# Fitting a helical minibinder to an ErfK/YbiS/YcfS/YnhG protein

A surface built largely from strands poses a mixed chemical problem. This site on an ErfK/YbiS/YcfS/YnhG protein from Hyphomicrobiales set aromatic rings beside exposed backbone groups and positively charged side chains, so a binder had to meet both greasy and polar chemistry within a small area.

Target sequence: MGALMKLFRLAGPILLISWLAVLPPSAAGAAQQVATNLDFSAGTIVVKTTQRRLYLMTGPGHALSYPVGVGRAGKQWAGTSFIYSKRLKPAWSPPDEIKRDRPSIPDVIPAGSPSNPMGAAALLLADGQYAIHGTNNPSSIGGYVSYGCIRMYNRDVLDLYERVGVGTKVVVMH

Starting binder, 73 residues: MKEISELIEMIFFALRMPVIKAVSIEDLDQVEEDAEDFLEYFQKIESKATDEQIEEFNREYNSLMEAIEKKKQ

All structures and effects described here were predicted by computation, and none was tested experimentally. Each step mutated the current lead, meaning the best design up to that point.

## The two helices across the target's strands

The first step combined I11G and A14R in the binder's first helix, and incorporating them was predicted to reduce affinity sharply. I11 had rested against target F82 and Y84, and A14 against target Y84 and A126. The variant could not be placed reliably on the target. Glycine removes a hydrophobic side chain and tends to loosen helices, while arginine may have crowded a small space, so either could have been responsible. The starting design remained the lead.

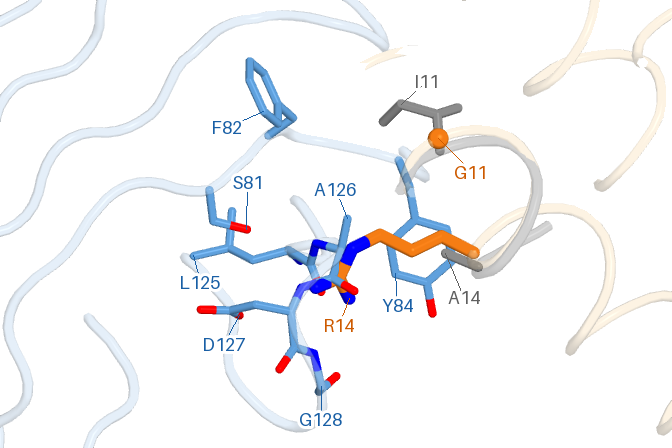
I11G and A14R are laid onto the earlier pose near target F82, Y84 and A126, with old side chains gray, new ones orange and target residues blue. The close-ups each come from a single predicted structure, whose polar contacts are dashed; the text counts only contacts that most of the models share.

The variant with D34E and F38V, both in the second helix, performed on par with the current lead in the predictions and was not kept. Binder E34 preserved the hydrogen bond to target S85 and gained a salt bridge to R87, but gave up contact with V166 and the bond to the K86 backbone. F38 had covered target V166 and G167, whereas valine only grazed Y84 and V166. The binder also shifted, making and breaking contacts elsewhere, so gains and losses may have cancelled.

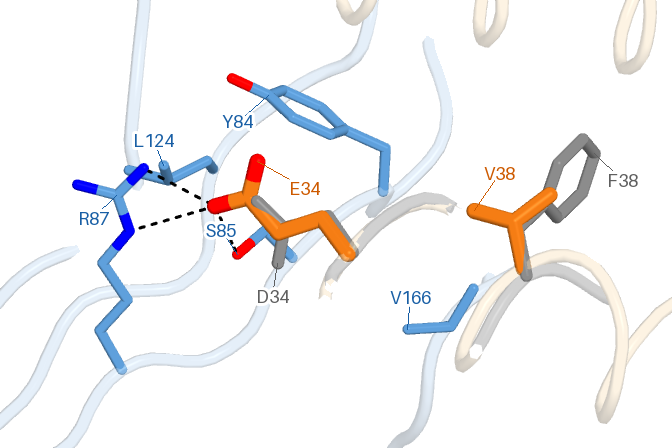
D34E and F38V appear near target Y84, S85, R87 and V166, with the old binder laid onto the new pose.

The sequence containing L7R was predicted to bind more tightly and became the current lead. Like leucine, arginine lay against target F82 and G167, but it added a hydrogen bond to the G167 backbone. Binder E3 also settled against target F82 and K169. Arginine probably suited this spot because its hydrocarbon stem could cover a ring while its polar tip reached the backbone.

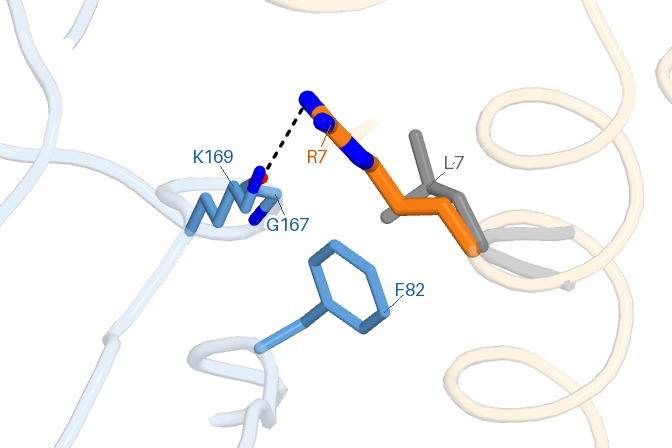
L7R is shown with target F82, G167 and K169.

For predicted binding, D37A in the second helix was beneficial, and it was carried forward with L7R. The aspartate had touched target G165 and V166 and hydrogen-bonded to the V166 backbone, while alanine simply rested on V166. Binder Q30 and D34 also lost their bonds to the target K86 backbone, and D34 its contact with V166. These losses did not explain the gain. Possibly a small nonpolar group fitted here without the cost of stripping water from a carboxylate.

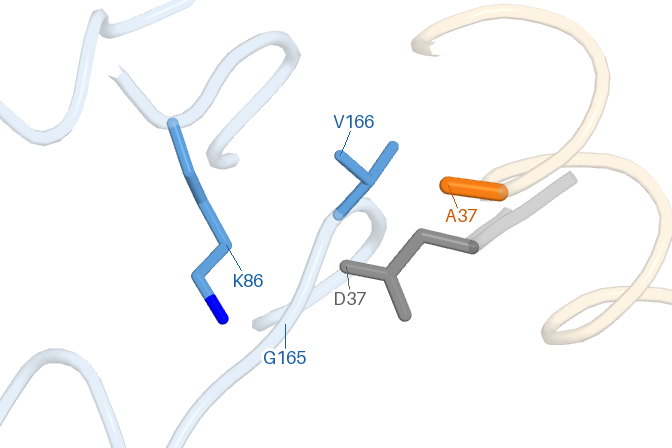
D37A is shown with target K86, G165 and V166.

Incorporating A14S left predicted affinity essentially unaltered. Serine kept alanine's contacts with target Y84 and A126 and added a hydrogen bond to the D127 backbone. That bond may only have repaid the hydroxyl's lost bonds to water. The lead kept alanine.

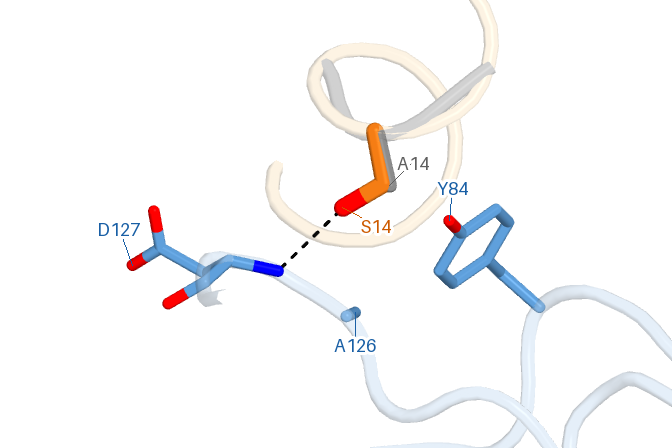
A14S is shown with target Y84, A126 and D127.

## The second helix opposite target S85

Against the target, the D34Y variant was predicted to perform far worse than the current lead. Aspartate had nestled against target S85 and hydrogen-bonded to it, but with tyrosine no dependable binding arrangement emerged. The ring's bulk, the loss of negative charge, or both could have been the cause.

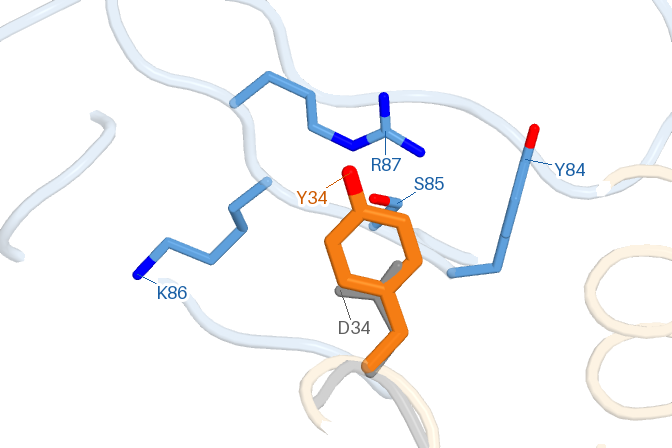
D34Y is laid onto the earlier pose beside target Y84, S85, K86 and R87.

The sequence containing D34N bound far more loosely in the model. Asparagine retained both the contact and the hydrogen bond with target S85, so the contacts offered no explanation. Because it is nearly the same size as aspartate but neutral, the comparison pointed to charge, perhaps an attraction to nearby target K86 and R87. The earlier tolerance of glutamate, alongside F38V, fitted that reading.

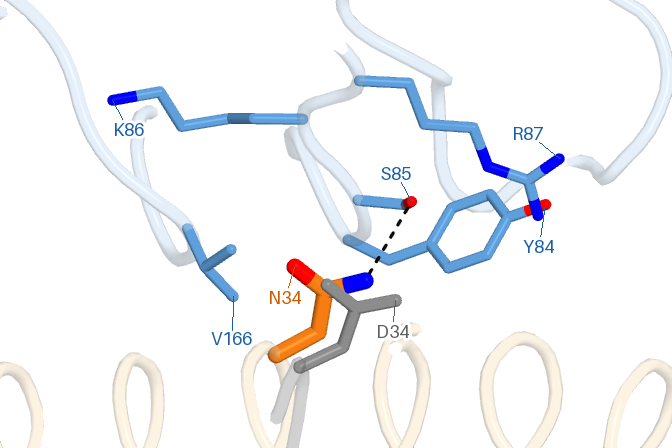
D34N is shown with target S85, K86, R87 and V166.

## The first helix along target F82

For modelled binding, E6V was inconsequential and was not adopted. Glutamate had leaned on target F82, and the shorter valine scarcely reached it. Greater hydrophobicity presumably offered little without close contact.

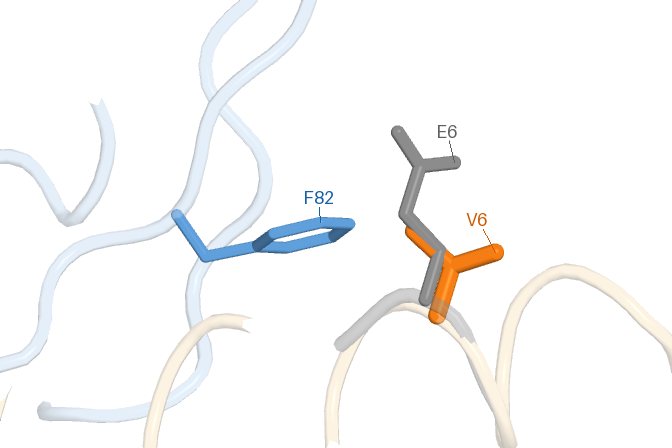
E6V is shown beside target F82.

Incorporating R7Q and I11V together was predicted to reduce affinity. Glutamine kept the contact with target F82 and the hydrogen bond to the G167 backbone, but no longer lay snugly against G167. Valine still met target F82 and Y84, with one carbon fewer than isoleucine. Either shortening could have loosened the fit, and the step did not separate them.

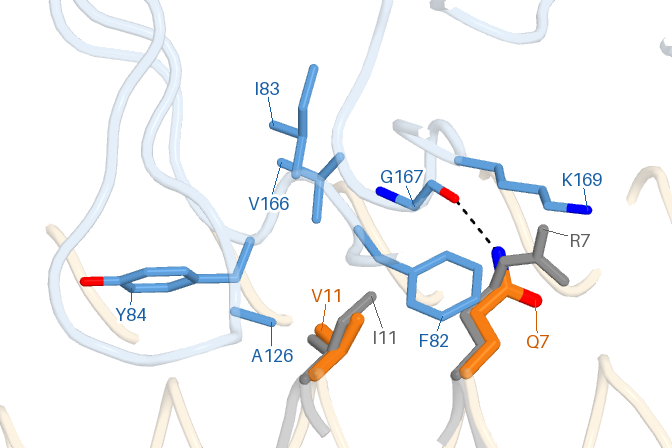
R7Q and I11V are shown with target F82, Y84 and G167.

The E3P variant performed worse than the current lead in the predictions. Glutamate had lain against target F82 and K169 and formed a salt bridge with the lysine, whereas proline made no lasting contact with the target. Leaving this edge of the site uncovered was a likely cause.

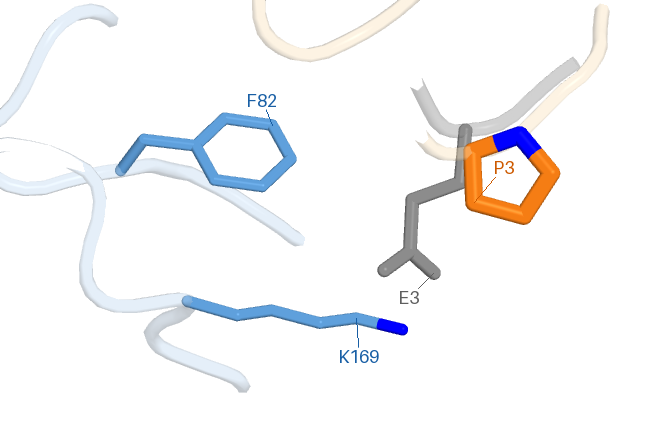
E3P is shown with target F82 and K169.

## Around target V166, Y84 and R87

The sequence containing A37Y was predicted to bind far more loosely. Tyrosine touched target V166 just as alanine had, so no lost partner accounted for the drop. With alanine favored over both aspartate and tyrosine, this binder position appeared to need a small side chain that let the helix sit close.

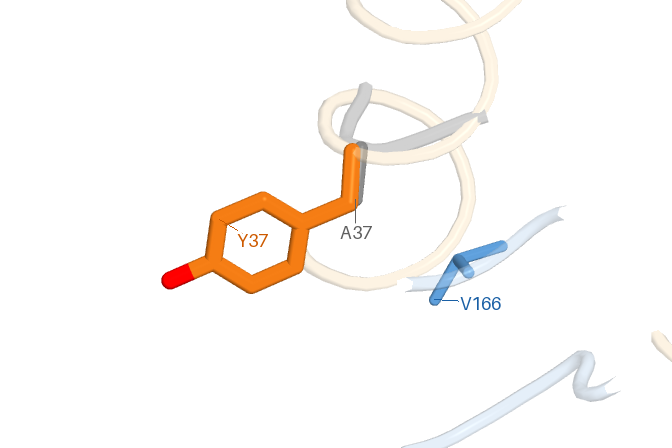
A37Y is shown beside target V166.

For computed binding, L15F in the first helix made little difference, and leucine stayed. Both side chains rested on target Y84. The ring found no new partner, which suggested that leucine already supplied the useful hydrophobic contact.

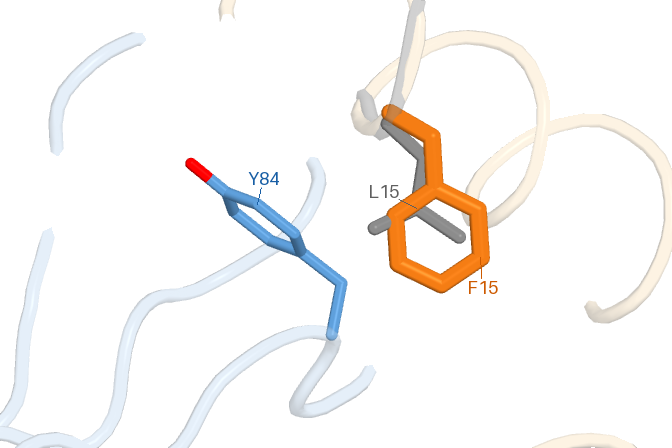
L15F is shown beside target Y84.

Incorporating Q30E and F38M lowered the expected affinity. Binder Q30 had touched target R87, and glutamate added a salt bridge and a backbone hydrogen bond to that residue. Methionine kept F38's contact with target V166 but lost G167. Losing the flat ring may have outweighed the new polar bonds, although neither mutation was tested alone.

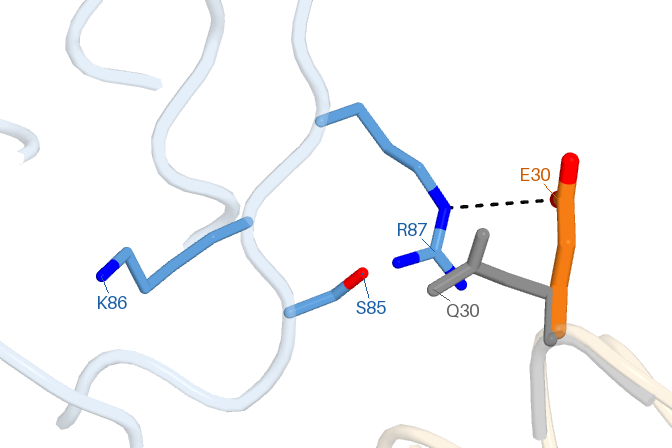
Q30E is shown with target S85, K86 and R87.

## From target F82 along the strand to R87

Against the target, the M10Y variant was predicted to perform worse than the current lead. Methionine had reached from the first helix to target S81, F82 and D127, while tyrosine met only F82. A flexible chain probably followed this surface between strand and loop better than a rigid ring could.

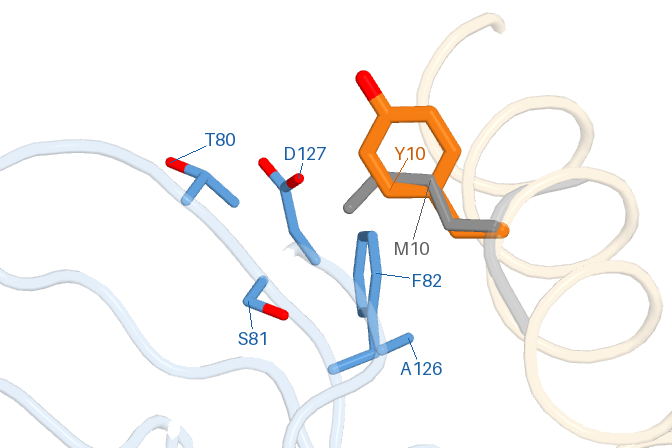
M10Y is shown with target S81, F82, A126 and D127.

The sequence containing Q30D and F38L bound far more loosely in the model. Aspartate stayed against target R87 and gained a backbone hydrogen bond to it, though no salt bridge. Leucine touched target V166 but not G167. This echoed the Q30E and F38M pair, yet the cause remained uncertain, particularly since F38V had been tolerated alongside D34E in a shifted pose.

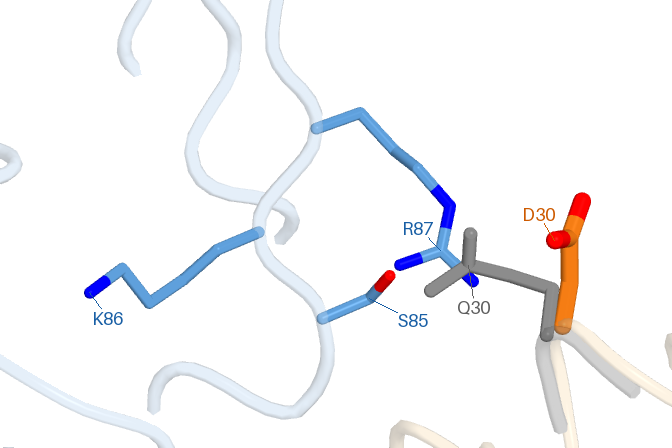
Q30D is shown with target S85, K86 and R87.

For predicted binding, E3Y was inconsequential, and the lead kept glutamate. Tyrosine lost the salt bridge to target K169 but still covered F82 and K169, and also reached T80. Set beside the proline result, this suggested that broader surface contact could stand in for the charge pair.

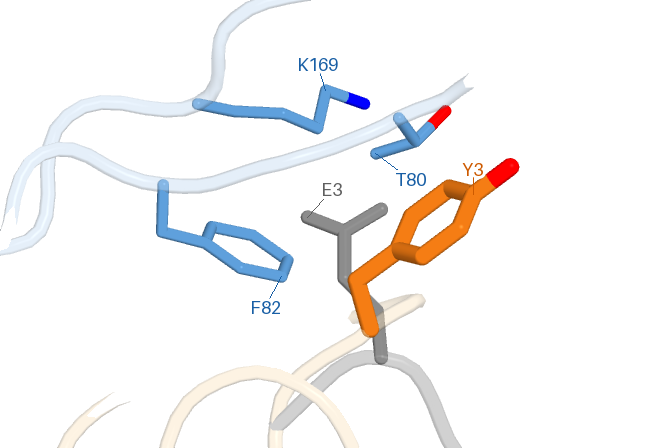
E3Y is shown with target T80, F82 and K169.

Incorporating D34H was predicted to reduce affinity greatly. Histidine kept the contact and hydrogen bond with target S85 and added a bond to the K86 backbone, while binder Q30 gained one to target R87. The extra bonds could not explain a loss. Like asparagine and tyrosine, however, histidine lacks a negative charge, which strengthened the inference that this position needed a carboxylate.

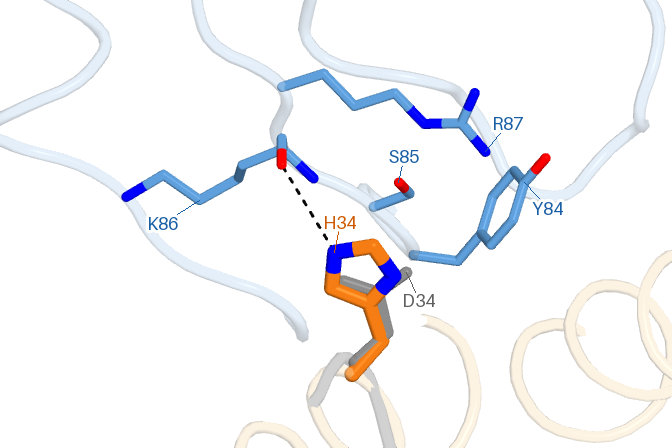
D34H is shown with target Y84, S85, K86 and R87.

The variant with E6L and T50S was predicted to perform better than the current lead, and both mutations were kept. Leucine lay against target F82, as glutamate had, while binder position 50 sat in a loop with no persistent target contact before or after. Leucine may have given the ring a nonpolar partner with the reach that valine lacked, but an indirect contribution from T50S could not be excluded.

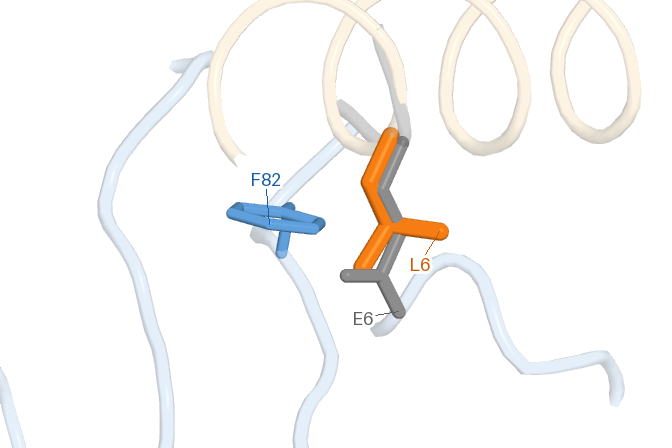
E6L is shown beside target F82.

## The interface as a whole

The best design carried E6L, L7R, D37A and T50S. It was predicted to bind far better than the starting design, with a confidently modelled interface.

Final sequence: MKEISLRIEMIFFALRMPVIKAVSIEDLDQVEEDAEAFLEYFQKIESKASDEQIEEFNREYNSLMEAIEKKKQ

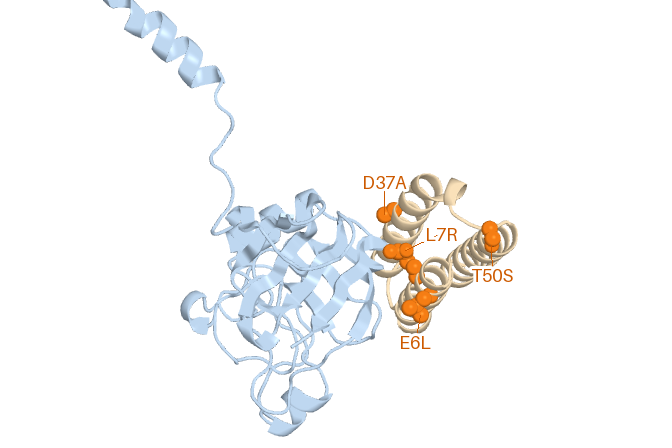
The final complex is shown with the target pale blue, the binder pale orange and the side chains that differ from the start as orange spheres.

On the binder's first helix, the predictions favored a nonpolar face over target F82 and Y84, formed by L6, a flexible M10, I11, a small residue at 14, and leucine or phenylalanine at 15. Arginine suited position 7, where it combined contact with the target ring and a bond to the G167 backbone. Position 3 accepted glutamate or tyrosine, both of which reached target F82 and K169.

On the second helix, they favored an acidic residue at 34 opposite target S85 and alanine at 37 against target V166. The best design also retained Q30 beside target R87, F38 over target V166 and G167, and Y41 on target G167. The predictions argued against removing the charge at binder position 34, placing tyrosine at 10 or 37, or placing proline at 3. They also disfavored I11G with A14R, R7Q with I11V, and an acid at 30 paired with methionine or leucine at 38. Overall, suitable size and charge appeared to matter more to this target than added hydrogen bonds.